The target is a bacterial endonuclease.

Target sequence: MYIVYLLSCSDGSLYAGLTTDPDRRLREHNAGGPKGARYTRARRPVELVWQSEPLPDRSTAAALEWRLKQMTRRQKLHWIQQHGEQQAIRGS

Starting minibinder sequence: QEEEYEKEFEALMAEFAELGLFDEAKGRRRPFKNLRKGKSSKAAFVQLLDSLRDIINEELAAQ

Modelled complex:
Amino acid sequence: MYIVYLLSCSDGSLYAGLTTDPDRRLREHNAGGPKGARYTRARRPVELVWQSEPLPDRSTAAALEWRLKQMTRRQKLHWIQQHGEQQAIRGS
Amino acid sequence: QEEEYEKEFEALMAEFAELGLFDEAKGRRRPFKNLRKGKSSKAAFVQLLDSLRDIINEELAAQ
């Protein structure tokens, strides 16, 4: 029951990760201890800005997480816009 | 330095094997090799290695 997520870091960068529990993982990132990640520990505080729906297995989540990790910051922002918020329909 | 990253990578791959994470391990060997072939930054290596540690820790937490 894995999800993939994006954090906004204190330096403005975006961090991609995976977890079975996003609330716990966010606390681990911000705590500064060994359960966090080296990238985010140096860039605390971090904020959860996107997460996926639950994925069926960890192999699927690991592939998506790596795909997101390879994205530039701009690409990650576009990903969030495309997957995190419904667009209002406009007349044109 | 790259030698330390390679030692860490192989240690993490051994942990993957112990946990049965074979597909996940397979998916990370080529990306790691590519980072070594390129003039990749410390941050790029750290992100890959953090990703591997994440997978292990999440699998253990799911117990």

Every structure and every effect on binding described here comes from computation, not from experiment.

The first design is D23K/A43T/Q47L/A61L. In the starting binder, Q47 rests on target Y39, D23 grazes target S59, and neither alanine holds a contact. For this variant, predicted binding improves greatly. L47 now reaches target Y15 and K69 as well as Y39, and T43 also leans on Y39. K23 settles against target S59, and L61 brushes target R24. Leucine plausibly suits a patch made of two aromatic rings and a lysine's aliphatic stem, though the credit cannot be divided. All four edits go into the template, the best design so far, on which further edits are made.

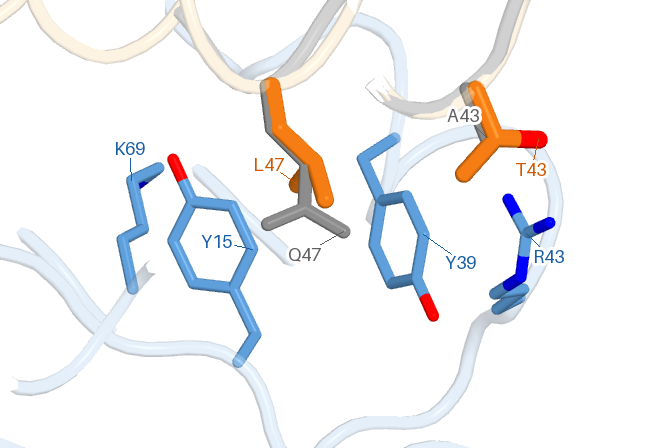
Q47L and A43T near target Y15, Y39 and K69, with old side chains gray, new ones orange and target residues blue. Only one of the repeated predictions is pictured each time, with dashes for its possible hydrogen bonds; a bond that most other predictions lack is treated as absent in the text.

Next comes E24T/S51Q/I55V/E58Y. Binder E24 pairs with target R58, S51 hydrogen-bonds to target E65, I55 lies on target L18, and E58 makes polar bonds to target T19, T20 and R24. Judged against the template, the set confers sharply diminished predicted binding. No reliable bound arrangement emerges, perhaps because so many polar anchors change at once.

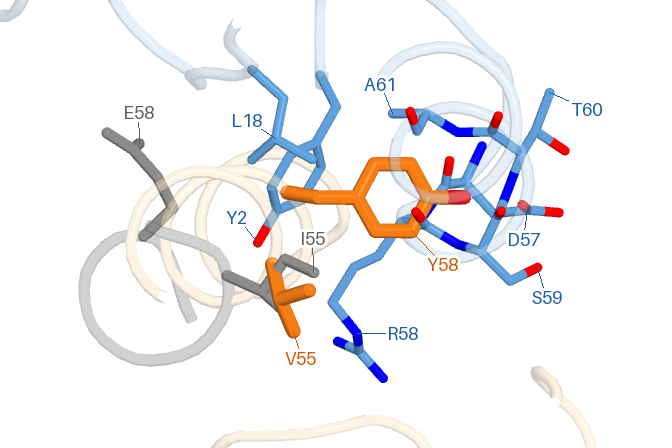
E58Y and I55V laid onto the template's pose, near target Y2, L18 and R58.

In P31L/L61F, the outgoing proline sits against target W66, and the outgoing leucine just reaches target R24. Once these edits are made, the binder is expected to grip far more loosely. L31 still meets W66 and F61 rests on R24, but binder K23, L47 and S51 each give up some packing. The extra bulk may shift how the helices are seated.

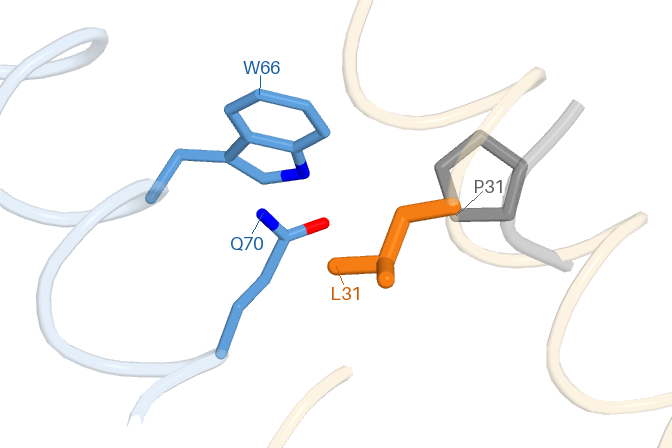
P31L beside target W66 and Q70.

K23L/R53L/D54M replaces three charged residues: K23 on target S59, R53 close to the like charge of target R38, and D54 paired with target R25. Binding probably deteriorates severely. The binder cannot be placed with confidence, so there are no contacts to say which edit is responsible.

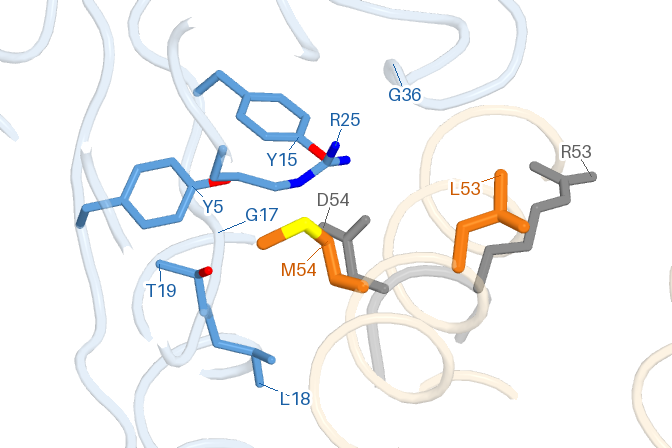
D54M and R53L superimposed on the template's pose, near target Y15, L18 and R25.

E24D/R28M/E59I concerns the salt bridges from binder E24 and E59 to target R58, and from binder R28 to target E65. Relative to the template, it confers much weaker computed binding. D24 hardly reaches R58, I59 only leans on it, and M28 finds no lasting partner. Leaving that target arginine without either carboxylate is a likely cause.

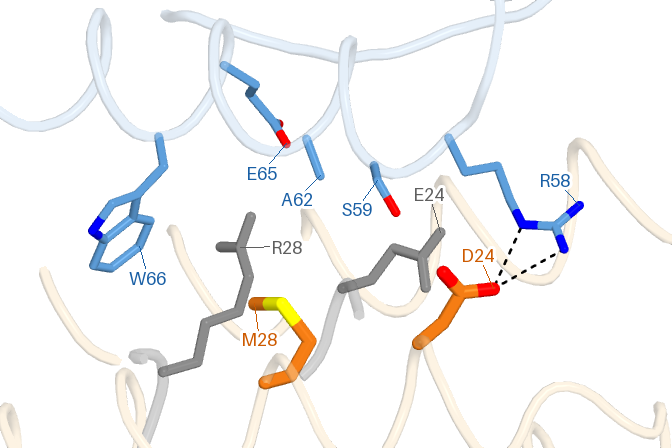
E24D and R28M with target R58, S59, E65 and W66.

The following design is E15K/R28F/V46I/R53E. Binder E15 has no stable contact, R28 engages target A62, E65 and W66, V46 covers target R38 and Y39, and R53 sits near that same arginine. With these edits, the binder is predicted to hold about as tightly as the template, which stays. E53 forms a salt bridge to target R38, while F28 keeps only target W66 and I46 only R38. Gains and losses may cancel.

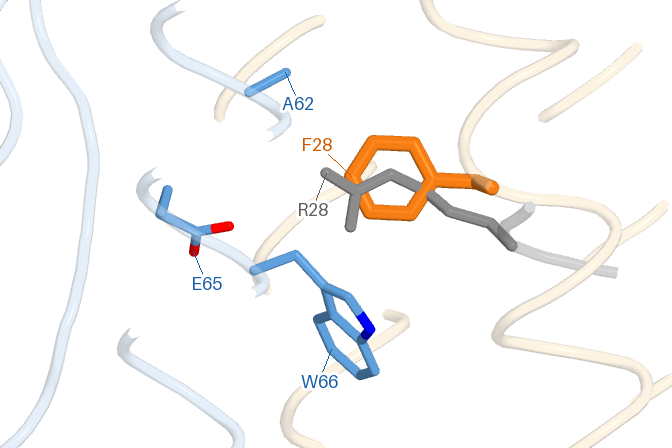
R28F facing target A62, E65 and W66.

R28Y/L47K/D54S/I55L changes binder R28 again, along with L47 in the target's tyrosine patch, D54 opposite target R25 and I55 on target L18. For this variant, binding probably falls steeply. Y28 rests on target W66, S54 hydrogen-bonds to R25 and L55 stays on L18, but K47 loses target Y15 and K69. A positive charge so near K69 may be part of the trouble.

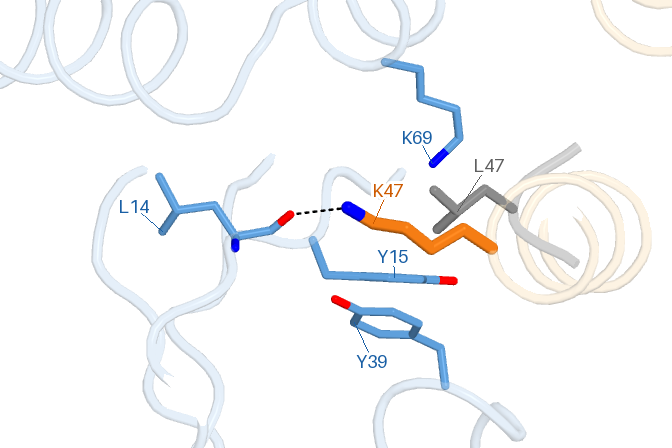
L47K among target Y15, Y39 and K69.

In R28K/S51M/E58D/E59D, the original R28 and S51 both bond to target E65, while E58 and E59 pair with target R24 and R58, respectively. Set against the template, this confers greatly reduced modelled binding, and no dependable complex results. Every charge is preserved, which suggests that side-chain reach, or the small hydroxyl at binder position 51, matters too.

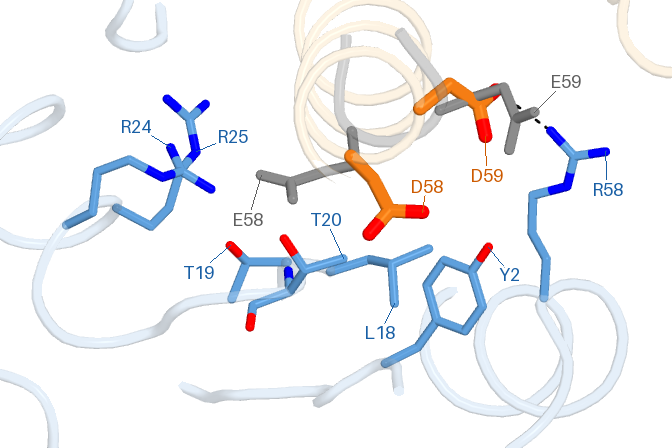
E58D and E59D near target Y2, T19, T20, R24 and R58.

K23Y/R53G alters the lysine lying on target S59 and the arginine near target R38. Once it is made, the predicted grip is far looser. The binder's placement is too uncertain to read contacts from. Glycine could weaken the third helix, or tyrosine could fit poorly beside S59, but both ideas are conjecture.

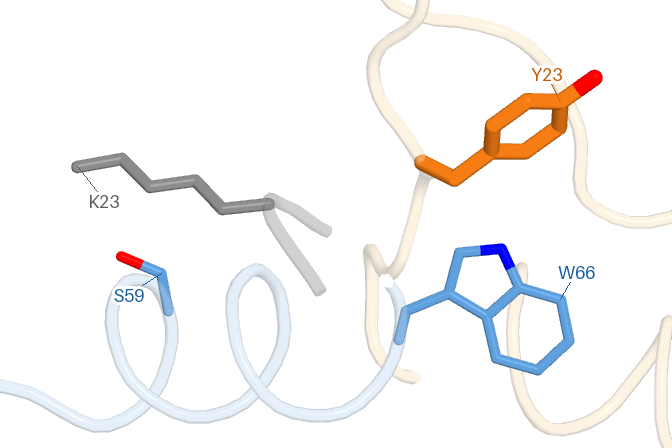
K23Y overlaid on the template's pose, with target S59 and W66.

L47F is a single edit to the leucine touching target Y15, Y39 and K69. Binding probably deteriorates. F47 keeps Y39 and K69 but loses Y15, so hydrophobicity alone seems insufficient: a flat, rigid ring apparently fits this patch less well than a branched chain.

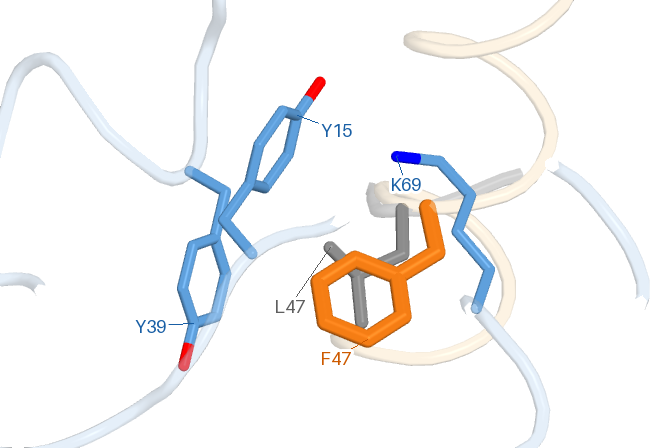
L47F against target Y15, Y39 and K69.

R28Y now appears alone. The arginine bonds to the backbone of target A62, pairs with target E65 and lies on target W66. Judged against the template, the edit confers essentially no change in predicted binding and is not kept. Y28 only skims those residues, while binder S51 gains a hydrogen bond to target K69. The salt bridge to E65 therefore looks dispensable.

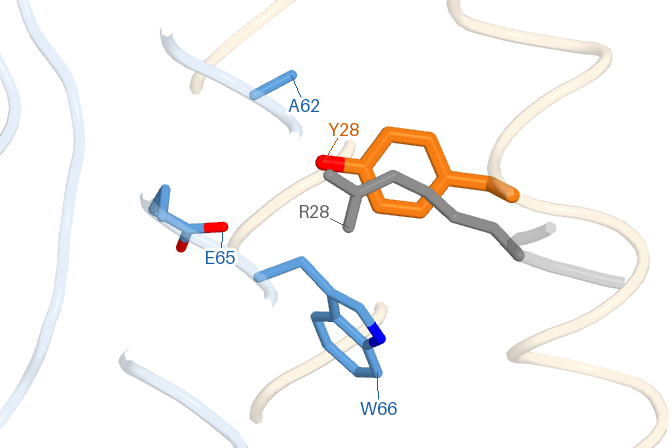
R28Y next to target A62, E65 and W66.

L47Q/I56V returns the leucine on target Y15, Y39 and K69 to glutamine, and trims an isoleucine with no regular target partner. With these edits, the binder is expected to hold more loosely. Q47 retains only Y39, and V56 stays out of contact. The lost packing is the likelier cause, and it suggests that L47 contributed to the first design's gain.

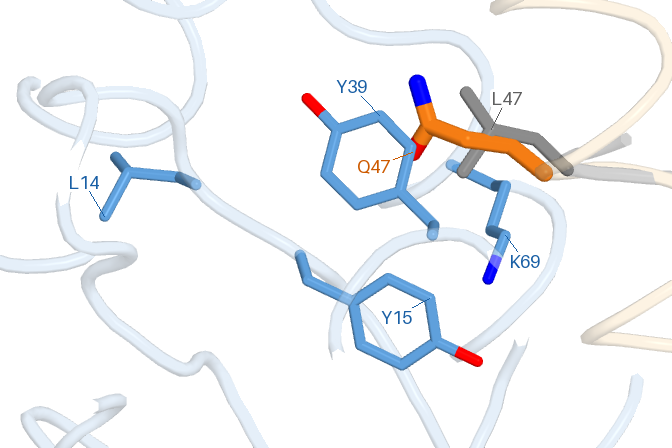
L47Q with target Y15, Y39 and K69.

V46I by itself adds one carbon to the side chain covering target R38 and Y39. Binding probably improves, and I46 joins the template. It touches the same residues, while binder E24 gains a hydrogen bond to target S59. Isoleucine may fill the space more snugly, though the local contacts do not reveal a reason.

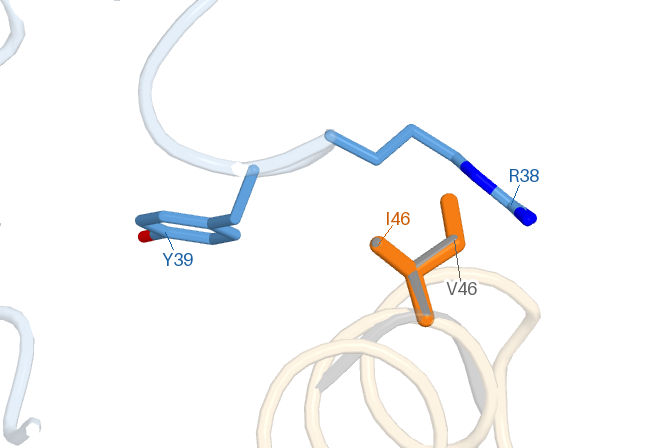
V46I beside target R38 and Y39.

G27F/R28Y combines an edit at a glycine that makes no steady contact with one at the arginine spanning target A62, E65 and W66. Compared with the template, the pair confers improved predicted binding, and both are carried forward. F27 lies across target A63 and W66, and Y28 rests on A62. Since R28Y alone is neutral on the earlier template, the nonpolar surface buried by F27 probably supplies the gain.

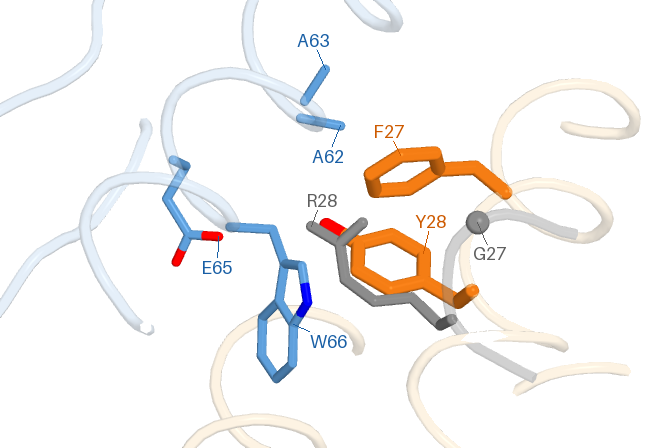
G27F and R28Y along target A62, A63, E65 and W66.

P31V/D50W changes the proline on target W66 and the aspartate that hydrogen-bonds to the backbone of target R38 and Y39. Once it is made, the binder is predicted to grip much more loosely. No trustworthy docking is found. Tryptophan cannot accept backbone hydrogen bonds as a carboxylate does and needs far more room, making it the main suspect, although valine may contribute.

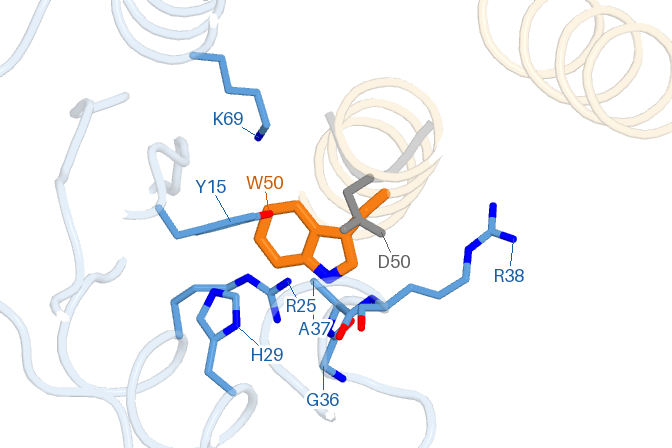
D50W placed on the template's pose, near target G36, A37 and R38.

In K33A/L47Q/L52I/I55L, binder K33 and L52 have no persistent target contact, L47 occupies the tyrosine patch, and I55 touches target L18. For this variant, binding probably weakens. L55 extends to target Y2 and R58, but Q47 trades its packing for a hydrogen bond to target K69, and binder S51 loses its own bond to that lysine. Uncovering the tyrosines may outweigh the additions.

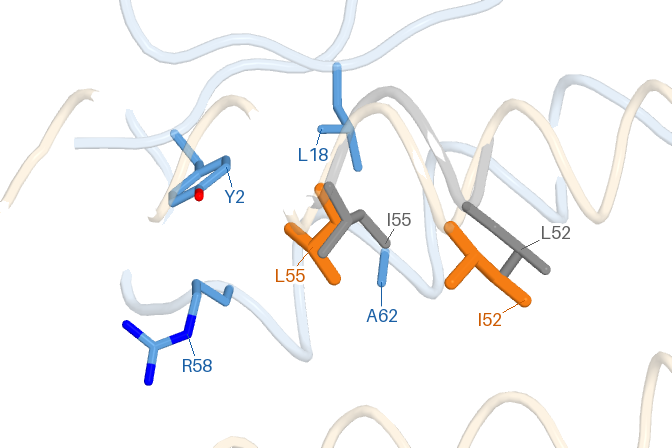
I55L and L52I near target Y2, L18, R58 and A62.

P31Q/K42D/D54G edits the proline against target W66, a lysine without a target partner, and the aspartate paired with target R25. Judged against the template, it confers stronger predicted binding and is adopted. Q31 both lies against W66 and hydrogen-bonds to it, while D42 and G54 make no lasting contact. Binder L35 also reaches W66, and new hydrogen bonds join the L47 backbone to target K69 and binder E59 to target Y2. Fuller engagement of the tryptophan may more than repay the lost salt bridge, but no edit here is isolated.

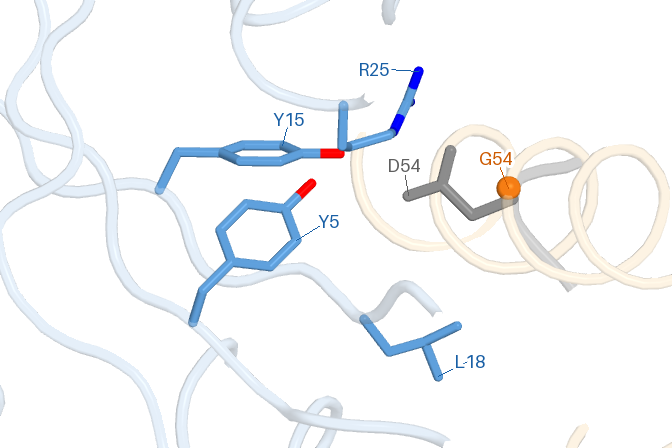
D54G near target Y5, Y15, L18 and R25.

That design is the best overall. It carries D23K/G27F/R28Y/P31Q/K42D/A43T/V46I/Q47L/D54G/A61L, has a confidently modelled interface, and is predicted to bind far better than the start.

Final sequence: QEEEYEKEFEALMAEFAELGLFKEAKFYRRQFKNLRKGKSSDTAFILLLDSLRGIINEELLAQ

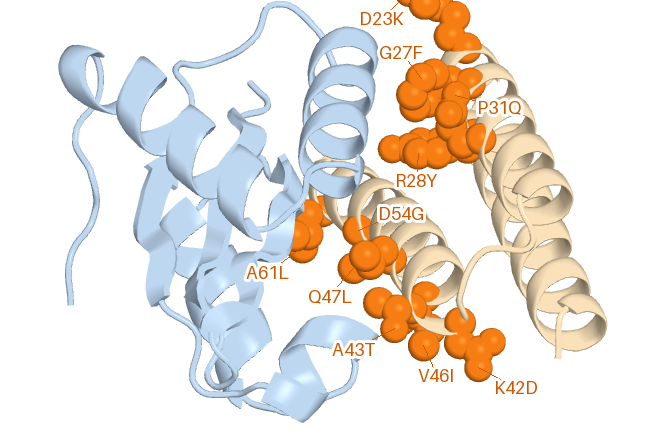
The whole final complex, with the target pale blue, the binder pale orange and side chains that differ from the start as orange spheres.

The predictions favor a binder that covers two aromatic patches on this target. At target Y15 and Y39, they prefer leucine at binder position 47, with T43 alongside and I46 on neighboring target R38. Phenylalanine at 47 does worse, as do the designs that introduce lysine or glutamine there. Around target W66, they favor an aromatic ring at binder position 27, leucines at 35 and 48, and possibly a hydrogen-bonding glutamine at 31.

Polar anchors surround these patches. Binder E24 and E59 flank target R58, binder E58 holds target T19, T20 and R24, binder D50 meets the backbone of target R38 and Y39, and binder S51 links target E65 and K69. Every design that alters any of these fares far worse, although always with several edits at once. By contrast, the salt bridges from binder positions 28 and 54 can be given up. The predictions thus favor keeping the long glutamates and the compact D50 and S51, avoiding shorter acids or bulky replacements at those anchors, and adding well-fitted nonpolar contact over the target's rings.